# Editing a nanobody against a DUF6625 family protein

The target is a DUF6625 family protein from Pseudomonadaceae.

Target sequence: MFDSRSGSVTGNPSICFVIPYFGSWPFWMPLFLESCRRNPDIDWLLFTDCGTPPDLPHNVRIEHISYVDYCTLVSERLGIDFAPDNAYKLCDIKPALGYIHEDSLQGYDFWAFGDLDVAAAKTE

Starting nanobody, numbered sequentially rather than by an antibody scheme: QVQLVETGGGLVQPGGSLRLSCTASGFTFSLYTMTWYRQAPGKQRELVAVINIFGHRTNYTDSVRGRFTISRDNTKNMVYLQMNSLKPEDTAVYYCNVYYSSSWGQGTQVTVSS

Structure prediction before any mutation:
Amino acid sequence: MFDSRSGSVTGNPSICFVIPYFGSWPFWMPLFLESCRRNPDIDWLLFTDCGTPPDLPHNVRIEHISYVDYCTLVSERLGIDFAPDNAYKLCDIKPALGYIHEDSLQGYDFWAFGDLDVAAAKTE
Amino acid sequence: QVQLVETGGGLVQPGGSLRLSCTASGFTFSLYTMTWYRQAPGKQRELVAVINIFGHRTNYTDSVRGRFTISRDNTKNMVYLQMNSLKPEDTAVYYCNVYYSSSWGQGTQVTVSS
């Protein structure tokens, strides 16, 4: 575990959102990315089979993975047989995303799960 | 199989500089927080520096802050440690690793001798 006594560089807690999302990007994806760009103290890690949007903010990371391969990853990490037909079933694993992806999240003070329509921002 | 190969160590005078490199294979490097550790003779291995998967968040143990810089190149599966203003107290074997690993490379010896 990263020692929180080392803290974040600027005094704000470091946060990484983890969002598995499959199918096709919603039409508001550019708005979501703009919200991410306006919040450079937050990082977003997306796992997806969608294409890479143009002009991706440097605090947004897209990892391409098929839905089947993602379900395999989940199954291996949780020790279960997770293979739903339907990406809506990904909501069932949201509380476990920090564990599933812990190797990517070391060094952050916090992680969060979220949806593409949630980009709360301190923009002023 | 995870493999970590550290290079760039050597003998250097106090105040000198060295740049360590670590080549990683056998895992998806870009999805792992990477670290440098060091172990001096007769001491426990200690954390030196940490870098996140994006490469823009770093942290350091107090004794090296301001002198050492960790960086990574996800396209080359490499992590680096630039060590400036070296002191005899920095003498150790240096290792790179993922955070919380039990598997270690050979390390690279850094010796700072007056």
């Amino acid at each position: 575990m990263f020692d929180s006594r080392s803290g974040s560089v600027t005094g704000n807690p470091s946060i990484c959102f983890v969002i598995p999302y499959f199918g096709s990007w919603p039409f508001w994806m550019p708005l979501f990315l703009e919200s991410c760009r306006r919040n450079p103290d937050i990082d977003w890690l997306l796992f997806t089979d969608c294409g890479t949007p143009p002009d991706l903010p440097h605090n947004v990371r897209i990892e391409h993975i098929s839905y089947v391969d993602y379900c395999t990853l989940v199954s291996e990490r949780l020790g279960i047989d997770f293979a739903p037909d339907n990406a809506y079933k990904l909501c069932d694993i949201k509380p476990a995303l920090g564990y599933i992806h812990e190797d990517s999240l070391q060094g952050y003070d916090f992680w969060a799960f979220g949806d593409l329509d949630v980009a709360a921002a301190k923009t002023e | 199989q995870v493999q970590l190969v550290e290079t760039g160590g050597g003998l250097v005078q106090p105040g000198g500089s060295l740049r360590l490199s670590c080549t990683a294979s056998g895992f998806t490097f870009s999805l792992y927080t990477m670290t440098w550790y060091r172990q001096a003779p007769g001491k426990q291995r200690e954390l030196v520096a940490v870098i996140n998967i994006f490469g823009h968040r770093t942290n350091y143990t107090d004794s090296v802050r301001g002198r050492f810089t960790i960086s990574r190149d996800n396209t080359k599966n490499m992590v680096y440690l630039q060590m400036n203003s070296l002191k005899p107290e920095d003498t150790a074997v240096y290792y790179c690793n993922v955070y919380y690993s039990s598997s270690w490379g050979q390390g690279t010896q850094v010796t700072v001798s007056s």

The structures and effects on binding described here are computed predictions, plausible but not measured.

1. H56S, in CDR2, gives lower predicted affinity than the starting design. The histidine hydrogen-bonds to target D43, and serine may be too short to reach it. That is an inference, since the variant cannot be placed reliably on the target. The edit is dropped.

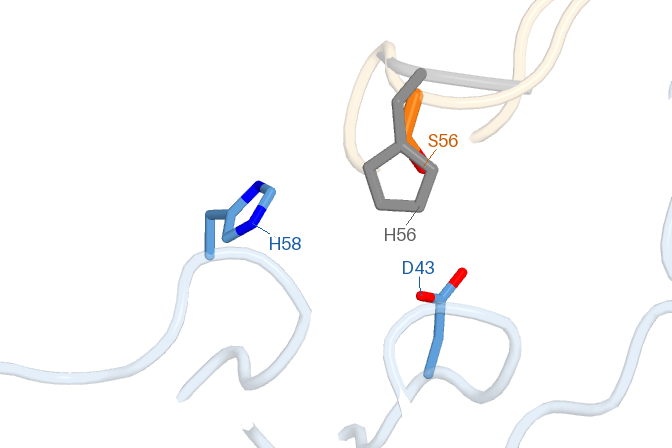
H56S overlaid on the earlier pose, with the old side chain in gray, the new one in orange and target D43 and H58 in blue. Dashes in these pictures mark polar contacts in a single prediction; only those that persist from model to model count as bonds in the text.

2. With F54Y, also in CDR2, computed binding goes down sharply. The phenylalanine lies against target D43, N59, V60 and R61. Tyrosine adds only a hydroxyl, so the site may lack room or a partner for that group, though there is no trustworthy pose to check. The binder keeps F54.

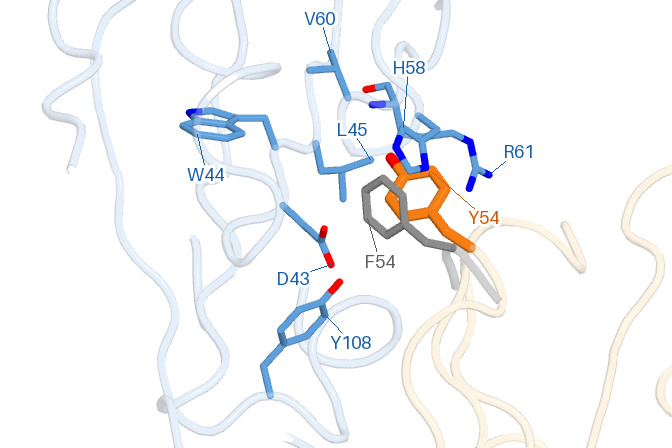
F54Y overlaid on the earlier pose, among target D43, L45, V60 and R61.

3. Pairing S30T in CDR1 with Y99W in CDR3 is expected to hurt. Binder S30 hydrogen-bonds to target R61, while Y99 rests on target F2 and Q106. Both replacements add bulk that could crowd these contacts, but the new complex is too uncertain to assign blame. Neither is kept.

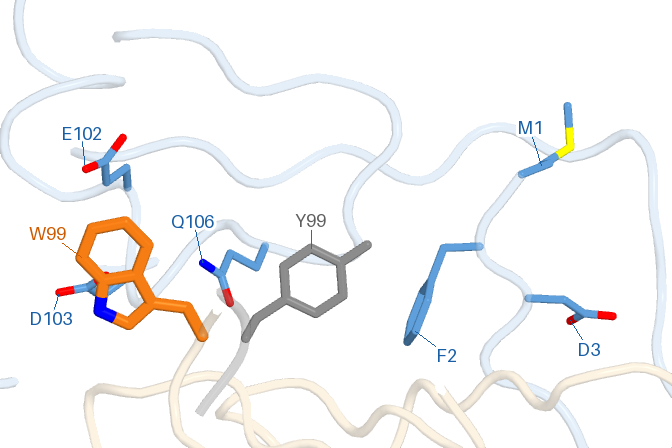
Y99W with target F2, E102, D103 and Q106.

4. Predicted affinity is lower with T33F in CDR1 and N59S in CDR2, and both are discarded. Binder T33 makes a main-chain hydrogen bond with target D103, and both touches target Q106 and bonds to its backbone. Binder N59 leans on target F2. No clear pose emerges; a phenyl ring may be too large at 33, or serine too small at 59.

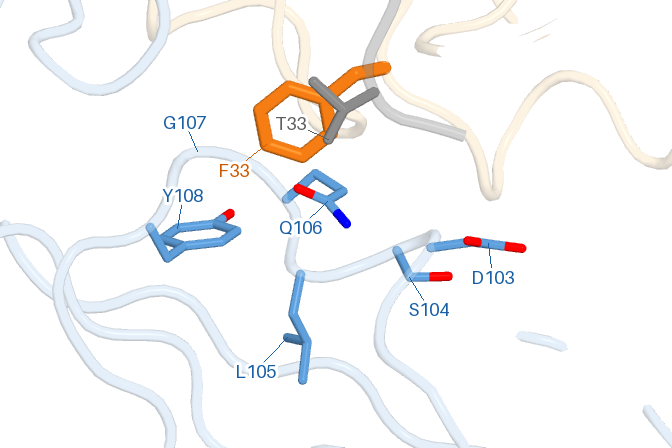
T33F beside the target stretch from D103 to Y108.

5. L31F in CDR1 and R57M in CDR2 together send computed binding far down and are rejected. Binder L31 touches target E63 and bonds through its backbone to target S104. R57 forms a salt bridge with target D43, bonds to the backbone of D41 and lies against S14 and Y108. Methionine cannot replace those polar interactions, a plausible cost, although the edits are not separated and the variant's placement is unreliable.

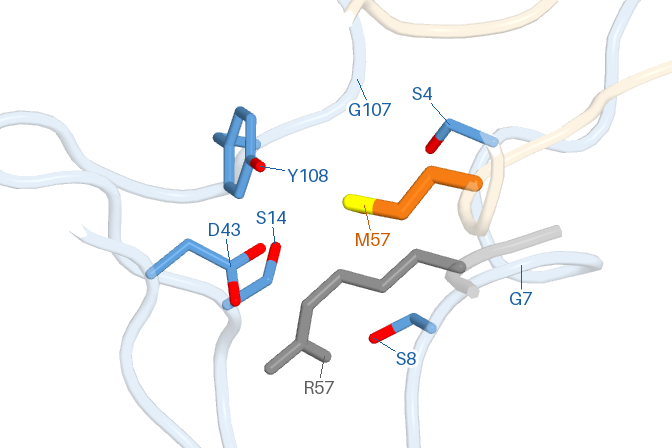
R57M with target S14, D43 and Y108.

6. Y32L in CDR1, combined with F54I, is expected to hurt badly. Binder Y32 touches and hydrogen-bonds to target D103, and F54 covers the patch around target V60. Both flat rings become branched aliphatic groups, which may fit these surfaces poorly. With no dependable pose, the cause stays open, and the starting design stands.

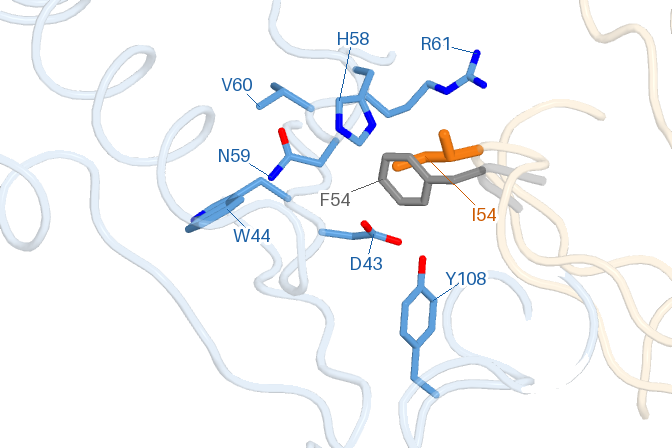
F54I with target D43, N59, V60 and R61.

7. L31Y alone lowers predicted affinity and is dropped. Leucine sits against target E63, with its backbone bonded to target S104. A rigid ring might disturb that arrangement, which would also fit the trial containing L31F, but the tyrosine's contacts cannot be established.

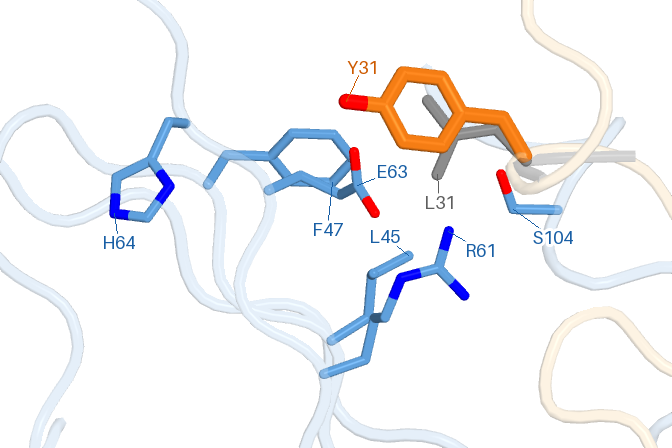
L31Y overlaid on the earlier pose, near target F47, E63 and S104.

8. Computed binding goes down steeply with S30I and H56F. The original side chains hydrogen-bond to target R61 and D43, respectively, and neither hydrophobic replacement can do so. That is a reasonable explanation, though no convincing pose supports it. The starting design remains the best design so far.

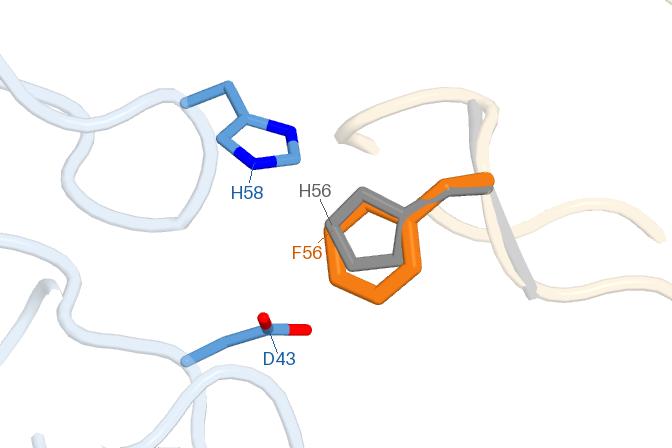
H56F overlaid on the earlier pose, beside target D43 and H58.

9. L31R, together with Y100S in CDR3, leaves predicted affinity about the same. R31 keeps leucine's contact with target E63, adding a salt bridge to it and a hydrogen bond to the backbone of target H64. S100 bonds to target D103, where Y100 had no lasting partner. The pose shifts, bringing binder Y99 against target E102 but costing one bond from S30 to target R61 and one from residue 31 to target S104. Gains and losses may cancel, and neither edit is kept.

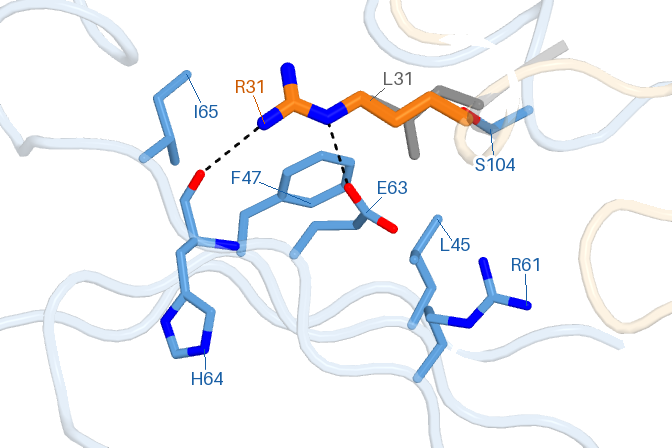
L31R with target R61, E63, H64 and S104.

10. With Y99K and Y100R in CDR3, predicted affinity is much higher. K99 gives up the tyrosine's contact with target F2 but stays against Q106 and hydrogen-bonds to it. R100 turns an unengaged position into one that lies on target E102 and forms salt bridges with both E102 and D103, despite the like charge of target R77 nearby. Binder L31 also picks up target F47. Matching the acidic pair probably matters, though the two edits share the credit. This becomes the best design so far.

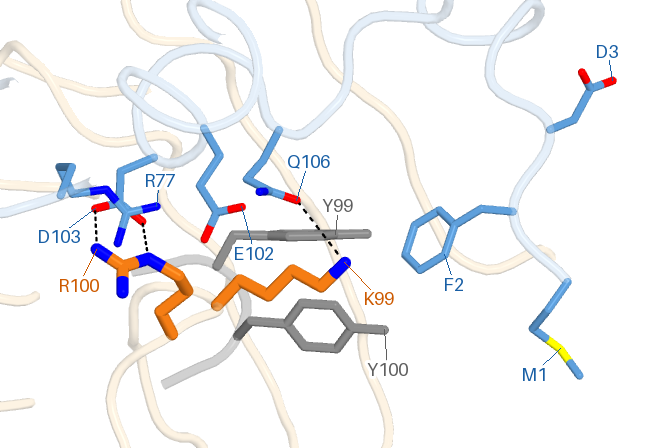
Y99K and Y100R with target F2, R77, E102, D103 and Q106.

11. Y32K leaves computed binding essentially unchanged. Lysine touches target D103 as tyrosine does and adds a salt bridge. Since D103 already pairs with binder R100, another positive charge may gain only enough to offset the lost ring. The binder retains Y32.

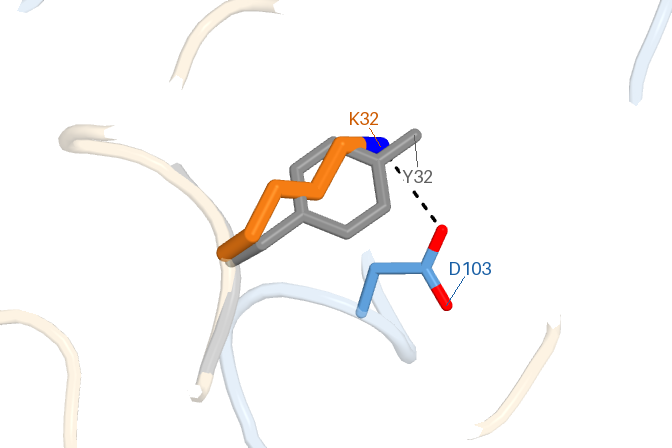
Y32K beside target D103.

12. T33V is expected to help, and it is carried forward. Valine preserves the main-chain bond with target D103 and the contact with target Q106, while losing the hydrogen bond to the Q106 backbone. Swapping a hydroxyl for a methyl keeps the shape, so perhaps that bond did not repay the cost of stripping water from the hydroxyl. A preference for something small and nonpolar would also fit the trial containing T33F.

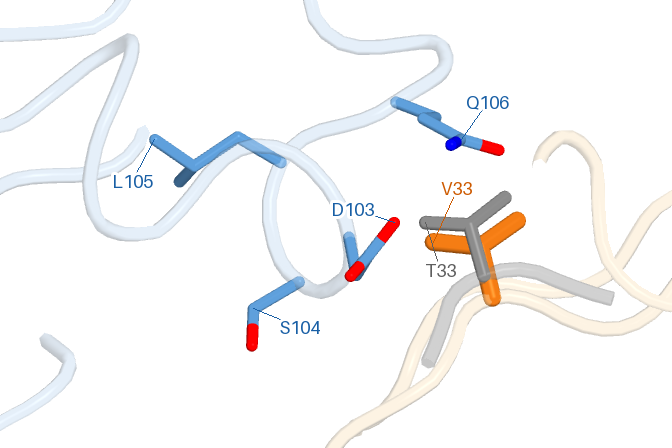
T33V with target D103, S104, L105 and Q106.

13. Combining Y32K with N52V in CDR2 makes predicted affinity much lower, and the pair is discarded. K32 again forms a salt bridge with target D103. V52 touches target G107 and Y108 but lacks asparagine's hydrogen bond to Y108. Elsewhere, binder L31 loses its main-chain bond with target S104, binder H56 leaves target N59, and binder N59 leaves target F2. Because Y32K alone was neutral, N52V is the likelier cause, although that comparison predates V33.

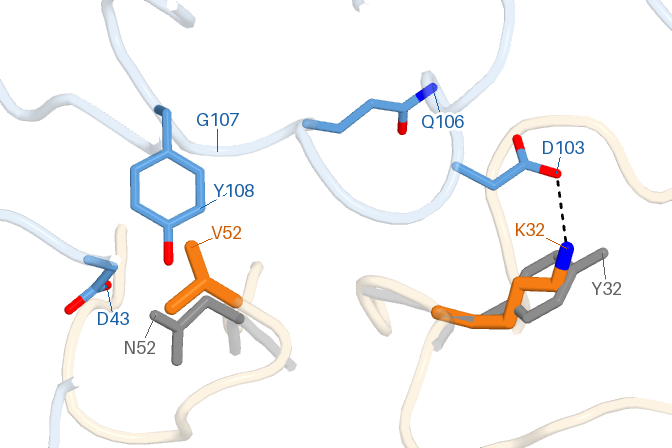
N52V and Y32K with target D103, G107 and Y108.

14. Computed binding goes up with S30R and H56Y. R30 retains serine's backbone hydrogen bond to target R61 and reaches target E63, lying against it in a salt bridge. Y56 keeps a hydrogen bond to target D43, and its ring rests on target D43 and H58, whereas histidine touched target N59. Either edit could supply the gain, and both join the best design so far.

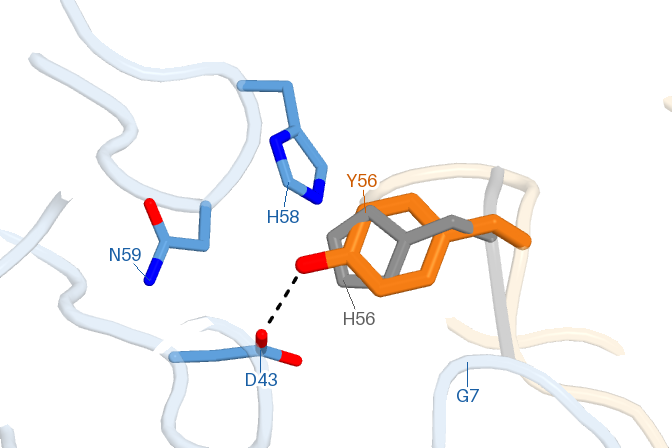
H56Y with target D43, H58 and N59.

15. Y32K with Y56N is expected to hurt severely, so neither is adopted. K32 trades tyrosine's hydrogen bond to target D103 for a salt bridge. N56 still bonds to target D43 but loses the ring's contacts with D43 and H58. The main-chain bond between binder L31 and target S104 also goes, as does the close fit of R100 against target E102. Taken with the serine and phenylalanine variants, this suggests that position 56 needs both a ring and a polar group, though K32 may contribute here.

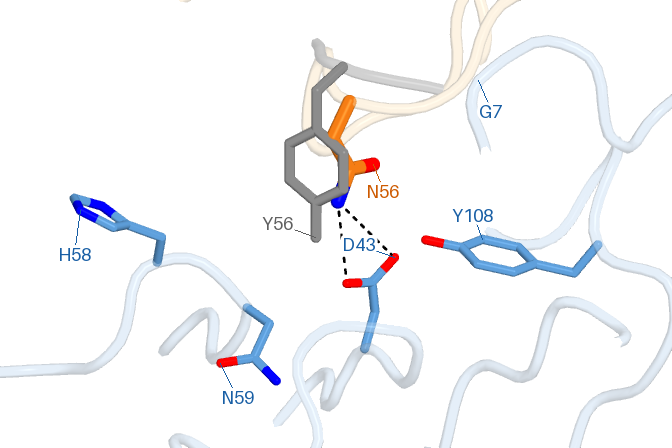
Y56N with target D43, H58 and N59.

16. Predicted affinity is far lower with L31T and, in CDR2, T58S. Leucine contacts target F47 and E63 and bonds to S104, while binder T58 pairs its backbone with that of target D3. Threonine may be too short to replace leucine. Serine could in principle keep the backbone bond, so the contacts do not explain any cost at 58, and the variant has no reliable pose. Both edits are dropped.

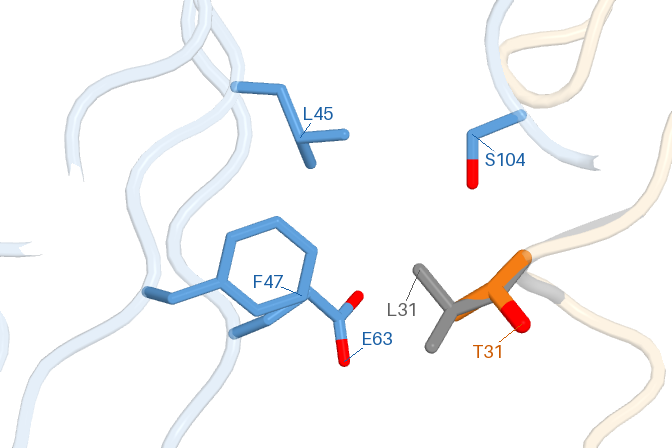
L31T overlaid on the earlier pose, near target L45, F47, E63 and S104.

The best design overall comes from trial 14 and carries S30R, T33V, H56Y, Y99K and Y100R. Its predicted affinity is much higher than that of the starting design, and its interface is modelled with confidence.

Final sequence: QVQLVETGGGLVQPGGSLRLSCTASGFTFRLYVMTWYRQAPGKQRELVAVINIFGYRTNYTDSVRGRFTISRDNTKNMVYLQMNSLKPEDTAVYYCNVKRSSSWGQGTQVTVSS

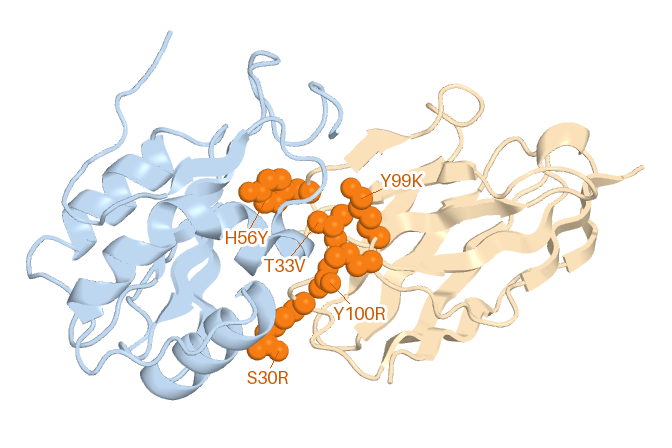
The whole final complex, with the target in pale blue, the binder in pale orange and the side chains that differ from the start as orange spheres.

The predictions favor a binder that brings positive charge to particular acidic sites. The largest gain comes with K99 against target Q106 and R100 bridging target E102 and D103. R30, which reaches target E63, belongs to another favorable pair. An extra salt bridge is no guarantee, however: neither K32 nor the pair containing R31 improves computed binding.

In CDR1, the favored side chains are leucine at 31, against target F47 and E63, and a compact valine at 33, with their backbones bonded to target S104 and D103. In CDR2, they are phenylalanine at 54, a hydrogen-bonding ring at 56 and arginine at 57, all meeting target D43, along with asparagine at 52 to bond with target Y108.

The predictions argue against tyrosine at binder positions 31 or 54 and serine at 56. With less certainty, because the edits came in pairs, they also discourage a large ring at 33, a shorter side chain at 31, and nonpolar replacements at 30, 52, 56 or 57.